Student: The target is a putative transcriptional regulator from Pseudomonadota: MNKNIDNNAKPCPLATSLSILGDKWTLLIIRDLIQGKRRYGDFASSDENIPTNILANRLKRLLEHELIAKQAYQTRPTRYEYVLTESGCELLPSIQALAKWGNDHFDCKQPPKWFFGLTIKELKNKE
The starting minibinder is: SMKSEIRANFEAAKAVYEDKIDYLGGRIVDVLDEDDKLYNKLAAEVNKLVAEYKKIEAAYNKAMAQ

In silico complex, binder last:
Amino acid sequence: MNKNIDNNAKPCPLATSLSILGDKWTLLIIRDLIQGKRRYGDFASSDENIPTNILANRLKRLLEHELIAKQAYQTRPTRYEYVLTESGCELLPSIQALAKWGNDHFDCKQPPKWFFGLTIKELKNKE
Amino acid sequence: SMKSEIRANFEAAKAVYEDKIDYLGGRIVDVLDEDDKLYNKLAAEVNKLVAEYKKIEAAYNKAMAQ
């Protein structure tokens, strides 16, 4: 059987990833989730001052790609927070690598001491 | 103490703003690309609340640094 899919028409893996993640706001939301932030207000009040329309858009995209999930943390009235999915947690090494490169080459605000040593398994257990 | 009272007042204000922002933020995500009028109204309200909270937080941080 010939399943000749035109692989030359598909973007490469980096381009594919960038179609989902390819702006600073998406990666900063993932950083915040890795650091334990879970609520819209946490993301909205970040030091980077993410615009509201961008934050809403990026959360919606992350939900659609199942990199985050929406869950209730309160009933009466129901309130929601966002958590990394298992697939979302697998982005951790990529975030750490990009942050390490930035930290090694520029004068940066230091992340928590645990950030670079965090493993995917540890992150998944927190979620 | 004065700092203890300032911290208690800040934590109470923070809880109110966080609750309002989180509720409206959830609605904003739900209505994005579905209802532009409602989206714009909710976004304006959240922007106002975030700005108000940041001023309160800055005043708190200044008070606690003294």

Tutor: All structures and binding effects here come from computation, not measurement.

Student: Binder Val29, in helix 1, rests against target Tyr40, Ala56, Leu59 and Lys60. How does Val29→Thr rank against the start?

Tutor: The start is predicted to bind more strongly and remains the current lead. The variant has no reliable pose, but threonine is about valine's size, so its hydroxyl probably suits this greasy patch poorly.

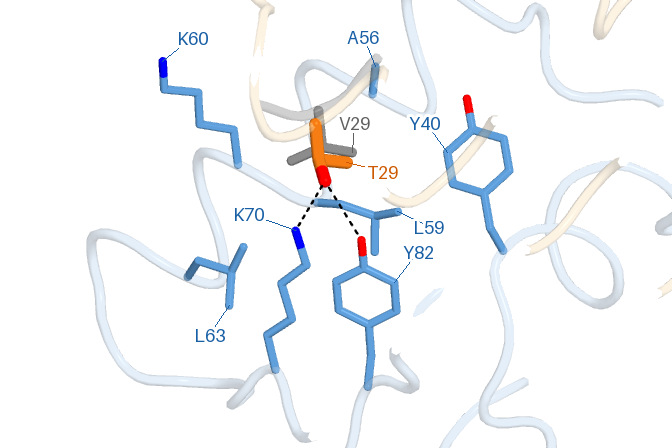
Val29→Thr, with the old side chain gray, the new one orange, and target residues including Tyr40, Ala56 and Leu59 blue. Here and below, any dashes link polar atoms that lie close in one sampled model; the discussion ignores those that don't recur across predictions.

Student: In helix 2, binder Lys54 touches target Ser45 and hydrogen-bonds to Asn49. How would you categorise Lys54→Arg?

Tutor: Affinity-neutral, as modelled, so it is set aside. Arginine hydrogen-bonds to the target backbone at Ala44, Ser45 and Ser46, but losing the Asn49 bond may offset that.

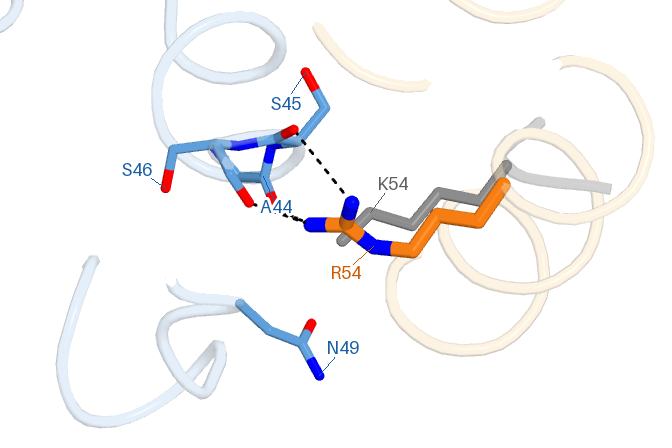
Lys54→Arg beside target Ala44, Ser45, Ser46 and Asn49.

Student: Binder Asp30 forms a salt bridge with target Lys70. Is Asp30→Trp a stronger or weaker candidate?

Tutor: Weaker, the prediction suggests. No dependable pose emerges, though losing the charge pair is a plausible cause.

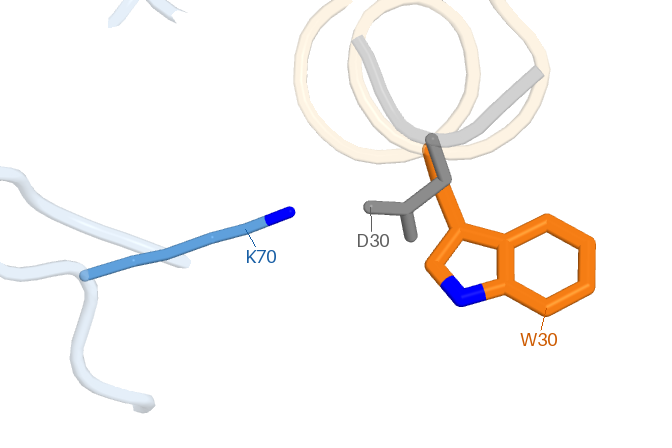
Asp30→Trp beside target Lys70.

Student: Binder Tyr23 leans on target Arg79, and binder Val29 occupies the greasy patch. Which binds more tightly, Tyr23→Ala with Val29→Ala or the current lead?

Tutor: The current lead is predicted to. The variant cannot be placed confidently. Both swaps remove packing surface, and either could be responsible.

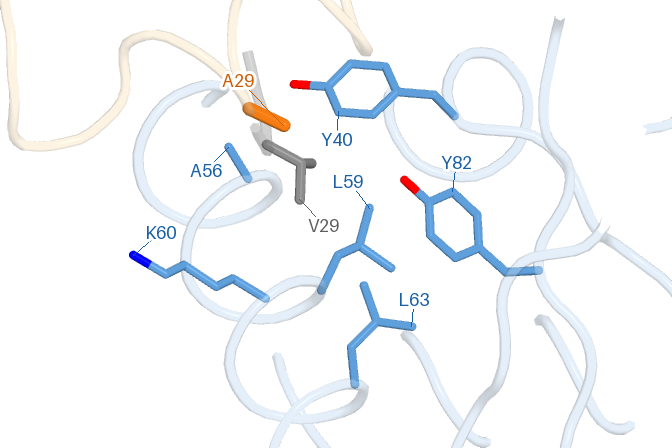
Val29→Ala amid target Tyr40, Ala56, Leu59 and Lys60.

Student: Suppose I introduce Tyr23→Glu at that Arg79 contact. What happens?

Tutor: Predicted binding stays put, and so does the lead. Glutamate lies against target Arg79 and forms a salt bridge, while binder Asp22 gains a hydrogen bond to target Tyr73. Charge pairing may substitute for the ring's packing.

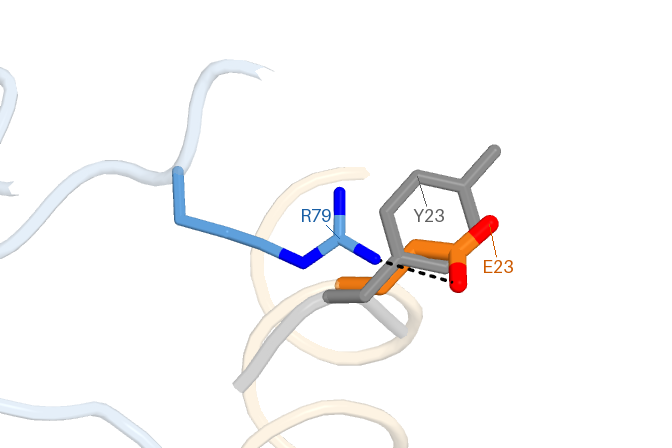
Tyr23→Glu beside target Arg79.

Student: Binder Gly25, in helix 1, grazes target Tyr40. Would you expect Gly25→Val to destabilise the complex?

Tutor: Yes, that is the prediction. There is no trustworthy pose, but a branched side chain may simply lack room here.

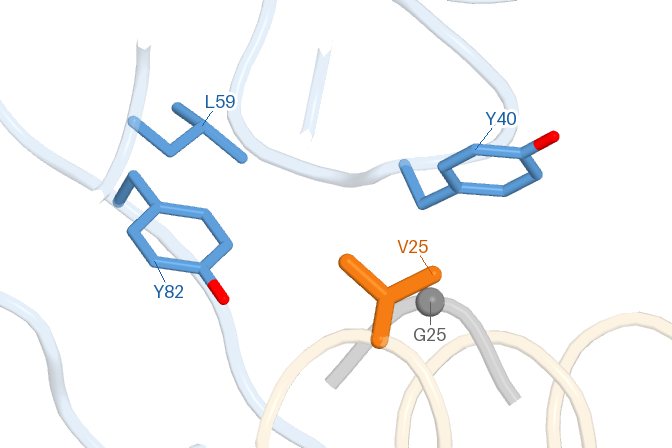
Gly25→Val near target Tyr40, Leu59 and Tyr82.

Student: Binder Asp22 touches target Arg39 and hydrogen-bonds to Gly41's backbone. In the binder's loop, Leu32 contacts target Ala56 and Asn57, its backbone bonding to Lys60. Rank Asp22→Leu with Leu32→Tyr against the current lead.

Tutor: The lead is predicted to bind more strongly. The variant's placement is uncertain; a lost hydrogen bond at 22 or added bulk at 32 could explain it.

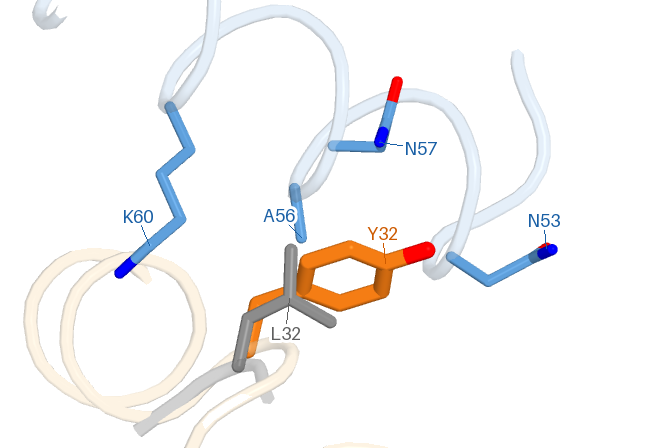
Leu32→Tyr near target Asn53, Ala56, Asn57 and Lys60.

Student: How would you categorise Asp22→Ser with Lys54→Arg, changing the contacts to target Arg39 and Gly41, and to Ser45 and Asn49?

Tutor: Strongly affinity-enhancing in the predictions, so this becomes the current lead. Serine keeps the Gly41 bond without touching Arg39. Arginine bonds to target Asn49 and the backbone of Ala44, Ser45 and Ser46. Binder Glu18 gains contacts with target Gly41 and Ser45, while binder Tyr39 loses its bond to target Asn53. Arginine alone changes little, so the gain probably comes from serine or the combination.

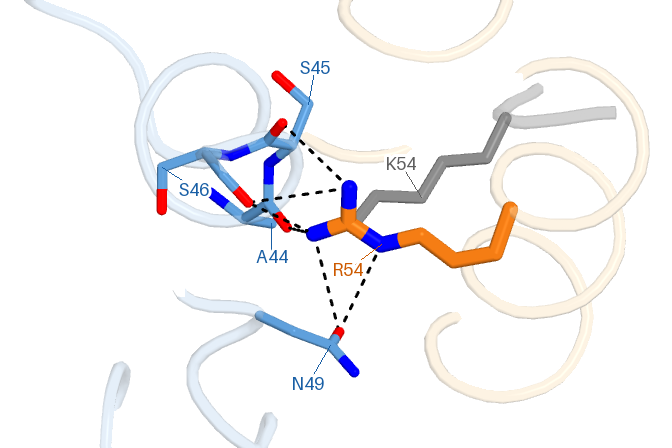
Lys54→Arg with target Ala44, Ser45, Ser46 and Asn49.

Student: Binder Val29 still meets target Tyr40, Ala56, Leu59 and Lys60. Is Val29→Asp a stronger or weaker candidate?

Tutor: Far weaker, by prediction, with no credible pose. Burying a charge in that patch is probably costly.

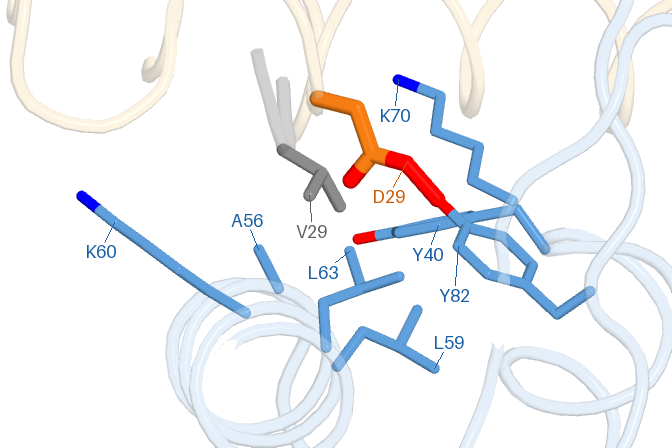
Val29→Asp amid target Tyr40, Ala56, Leu59 and Lys60.

Student: Binder Glu18 touches target Gly41 and hydrogen-bonds to Ser45, close to the like-charged Asp42. Binder Asp30 pairs with target Lys70. How does Glu18→Gln with Asp30→Trp compare with the current lead?

Tutor: Their predicted binding looks equivalent, so the lead stays. Glutamine keeps the Gly41 contact and Ser45 bond, tryptophan only brushes Lys70, and binder Arg54 loses its packing against target Asn49. Relief from repulsion may balance the lost salt bridge.

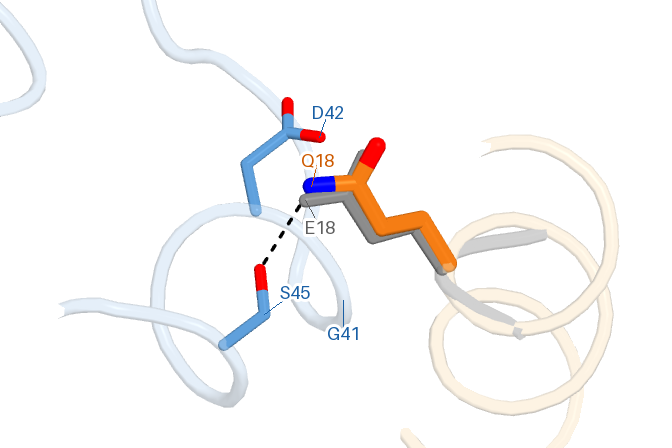
Glu18→Gln near target Gly41, Asp42 and Ser45.

Student: Binder Asp19 forms a salt bridge with target Arg79. What happens if I introduce Asp19→Glu?

Tutor: Computed binding holds steady, and the lead keeps aspartate. The bridge survives, so either acid seems able to reach.

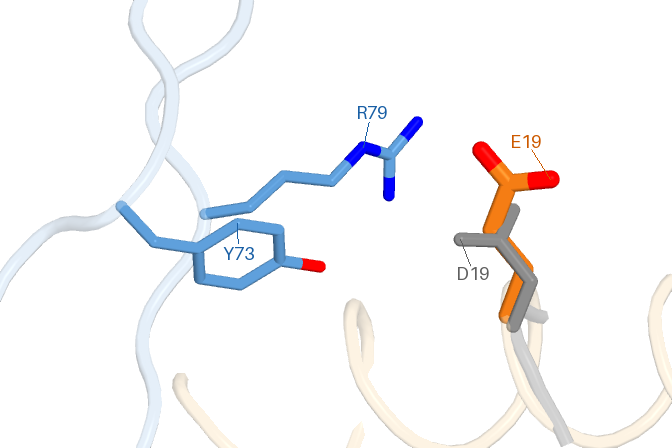
Asp19→Glu near target Tyr73 and Arg79.

Student: Binder Leu32 now contacts target Ala56, Asn57 and Lys60, while binder Val50, in helix 2, skims target Asn49. Would Leu32→Tyr with Val50→Met destabilise the complex?

Tutor: Yes, it is predicted to. Tyrosine adds target Asn53, methionine reaches target Ala44 and Ser45, and new hydrogen bonds form elsewhere to target Tyr80 and Lys60. However, binder Glu18 loses its hold on target Gly41 and Ser45. These mixed changes neither explain the result clearly nor single out one swap.

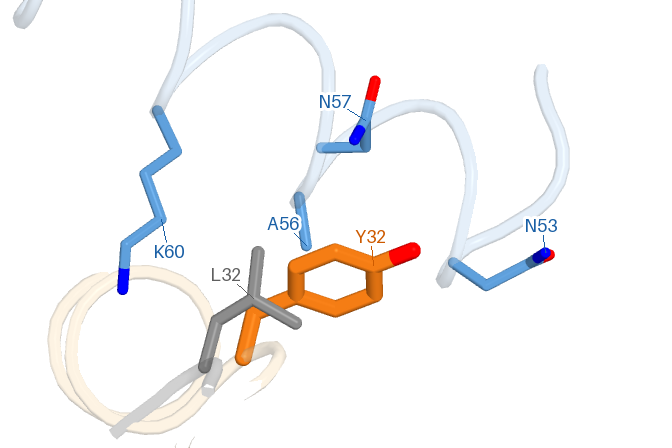
Leu32→Tyr beside target Asn53, Ala56, Asn57 and Lys60.

Student: Back at the patch around target Leu59, how does binder Val29→Glu rank against the current lead?

Tutor: The lead is predicted to bind far more strongly. The variant finds no convincing pose; a longer acid apparently suits the patch no better.

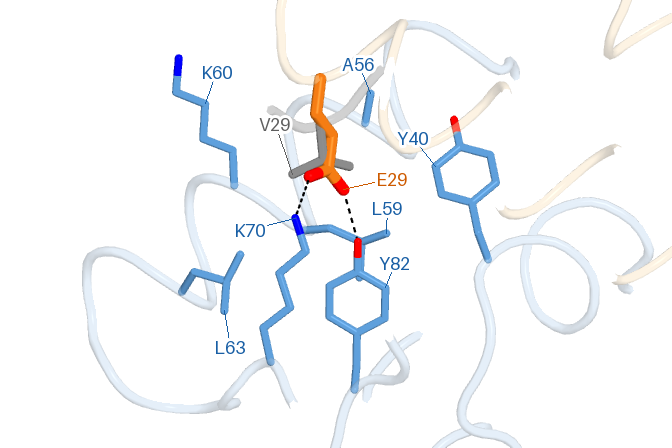
Val29→Glu amid target Tyr40, Ala56, Leu59 and Lys60.

Student: Binder Glu18 sits against target Gly41 and Ser45, near Asp42. Which category fits Glu18→Leu?

Tutor: Affinity-enhancing, as computed, and it joins the current lead. Leucine still nestles against Gly41 and Ser45. Removing the repulsion from Asp42 probably outweighs losing the Ser45 hydrogen bond and binder Arg54's packing against target Asn49.

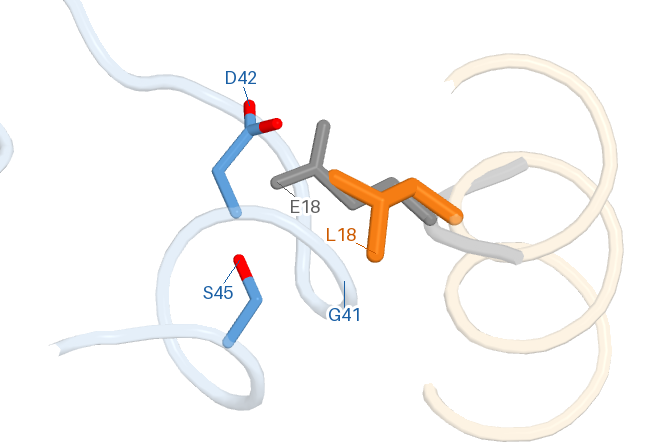
Glu18→Leu near target Gly41, Asp42 and Ser45.

Student: Binder Ile28, in helix 1, only just reaches target Thr52 and Ala56. Is Ile28→Met a stronger or weaker candidate?

Tutor: Stronger, the prediction suggests, so it is carried forward. Methionine settles against Ala56, binder Tyr39 gains a hydrogen bond to target Asn53, and binder Asn47 presses on target Thr52. The flexible, unbranched chain may let the surfaces fit more closely.

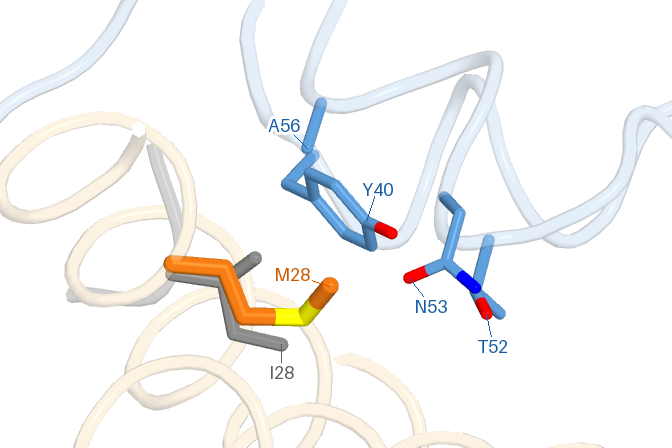
Ile28→Met near target Tyr40, Thr52, Asn53 and Ala56.

Student: Binder Val50 now grazes target Thr52. Which binds more tightly, Val50→Leu or the current lead?

Tutor: Neither; they are modelled as equivalent, so valine stays. Leucine reaches target Ala44, but binder Glu57 comes near target Asp47, and that repulsion may cancel any gain.

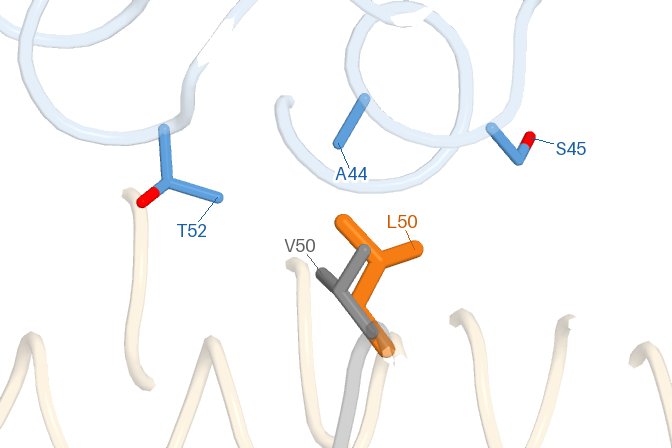
Val50→Leu near target Ala44, Ser45 and Thr52.

Student: Which design is best overall?

Tutor: The one carrying Glu18→Leu, Asp22→Ser, Ile28→Met and Lys54→Arg. Its interface is confidently modelled, and it is predicted to bind far better than the start: SMKSEIRANFEAAKAVYLDKISYLGGRMVDVLDEDDKLYNKLAAEVNKLVAEYRKIEAAYNKAMAQ

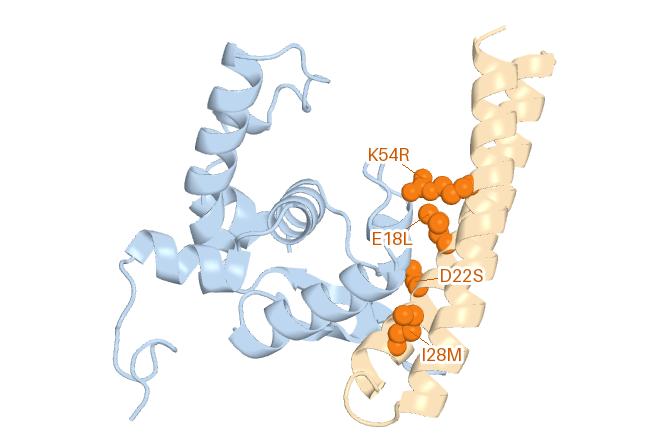
The final complex, with the target pale blue, the binder pale orange, and side chains that differ from the start as orange spheres.

Student: What does this target want from a binder?

Tutor: The predictions favor a hydrophobic centre, with binder Val29 against target Ala56, Leu59 and Lys60, flanked by binder Met28 and Leu32. Around target Gly41, they favor the binder's nonpolar Leu18 and small, hydrogen-bonding Ser22. That serine comes paired with binder Arg54, which bonds to the target backbone from Ala44 to Ser46. Binder acids at 19 and 30 meet target Arg79 and Lys70, respectively.

The binder appears to tolerate either acid at 19, tyrosine or glutamate at 23, and valine or leucine at 50. The predictions disfavor valine at 25, tryptophan alone at 30, and both combinations containing tyrosine at 32. Above all, they disfavor polar side chains at 29, especially acids.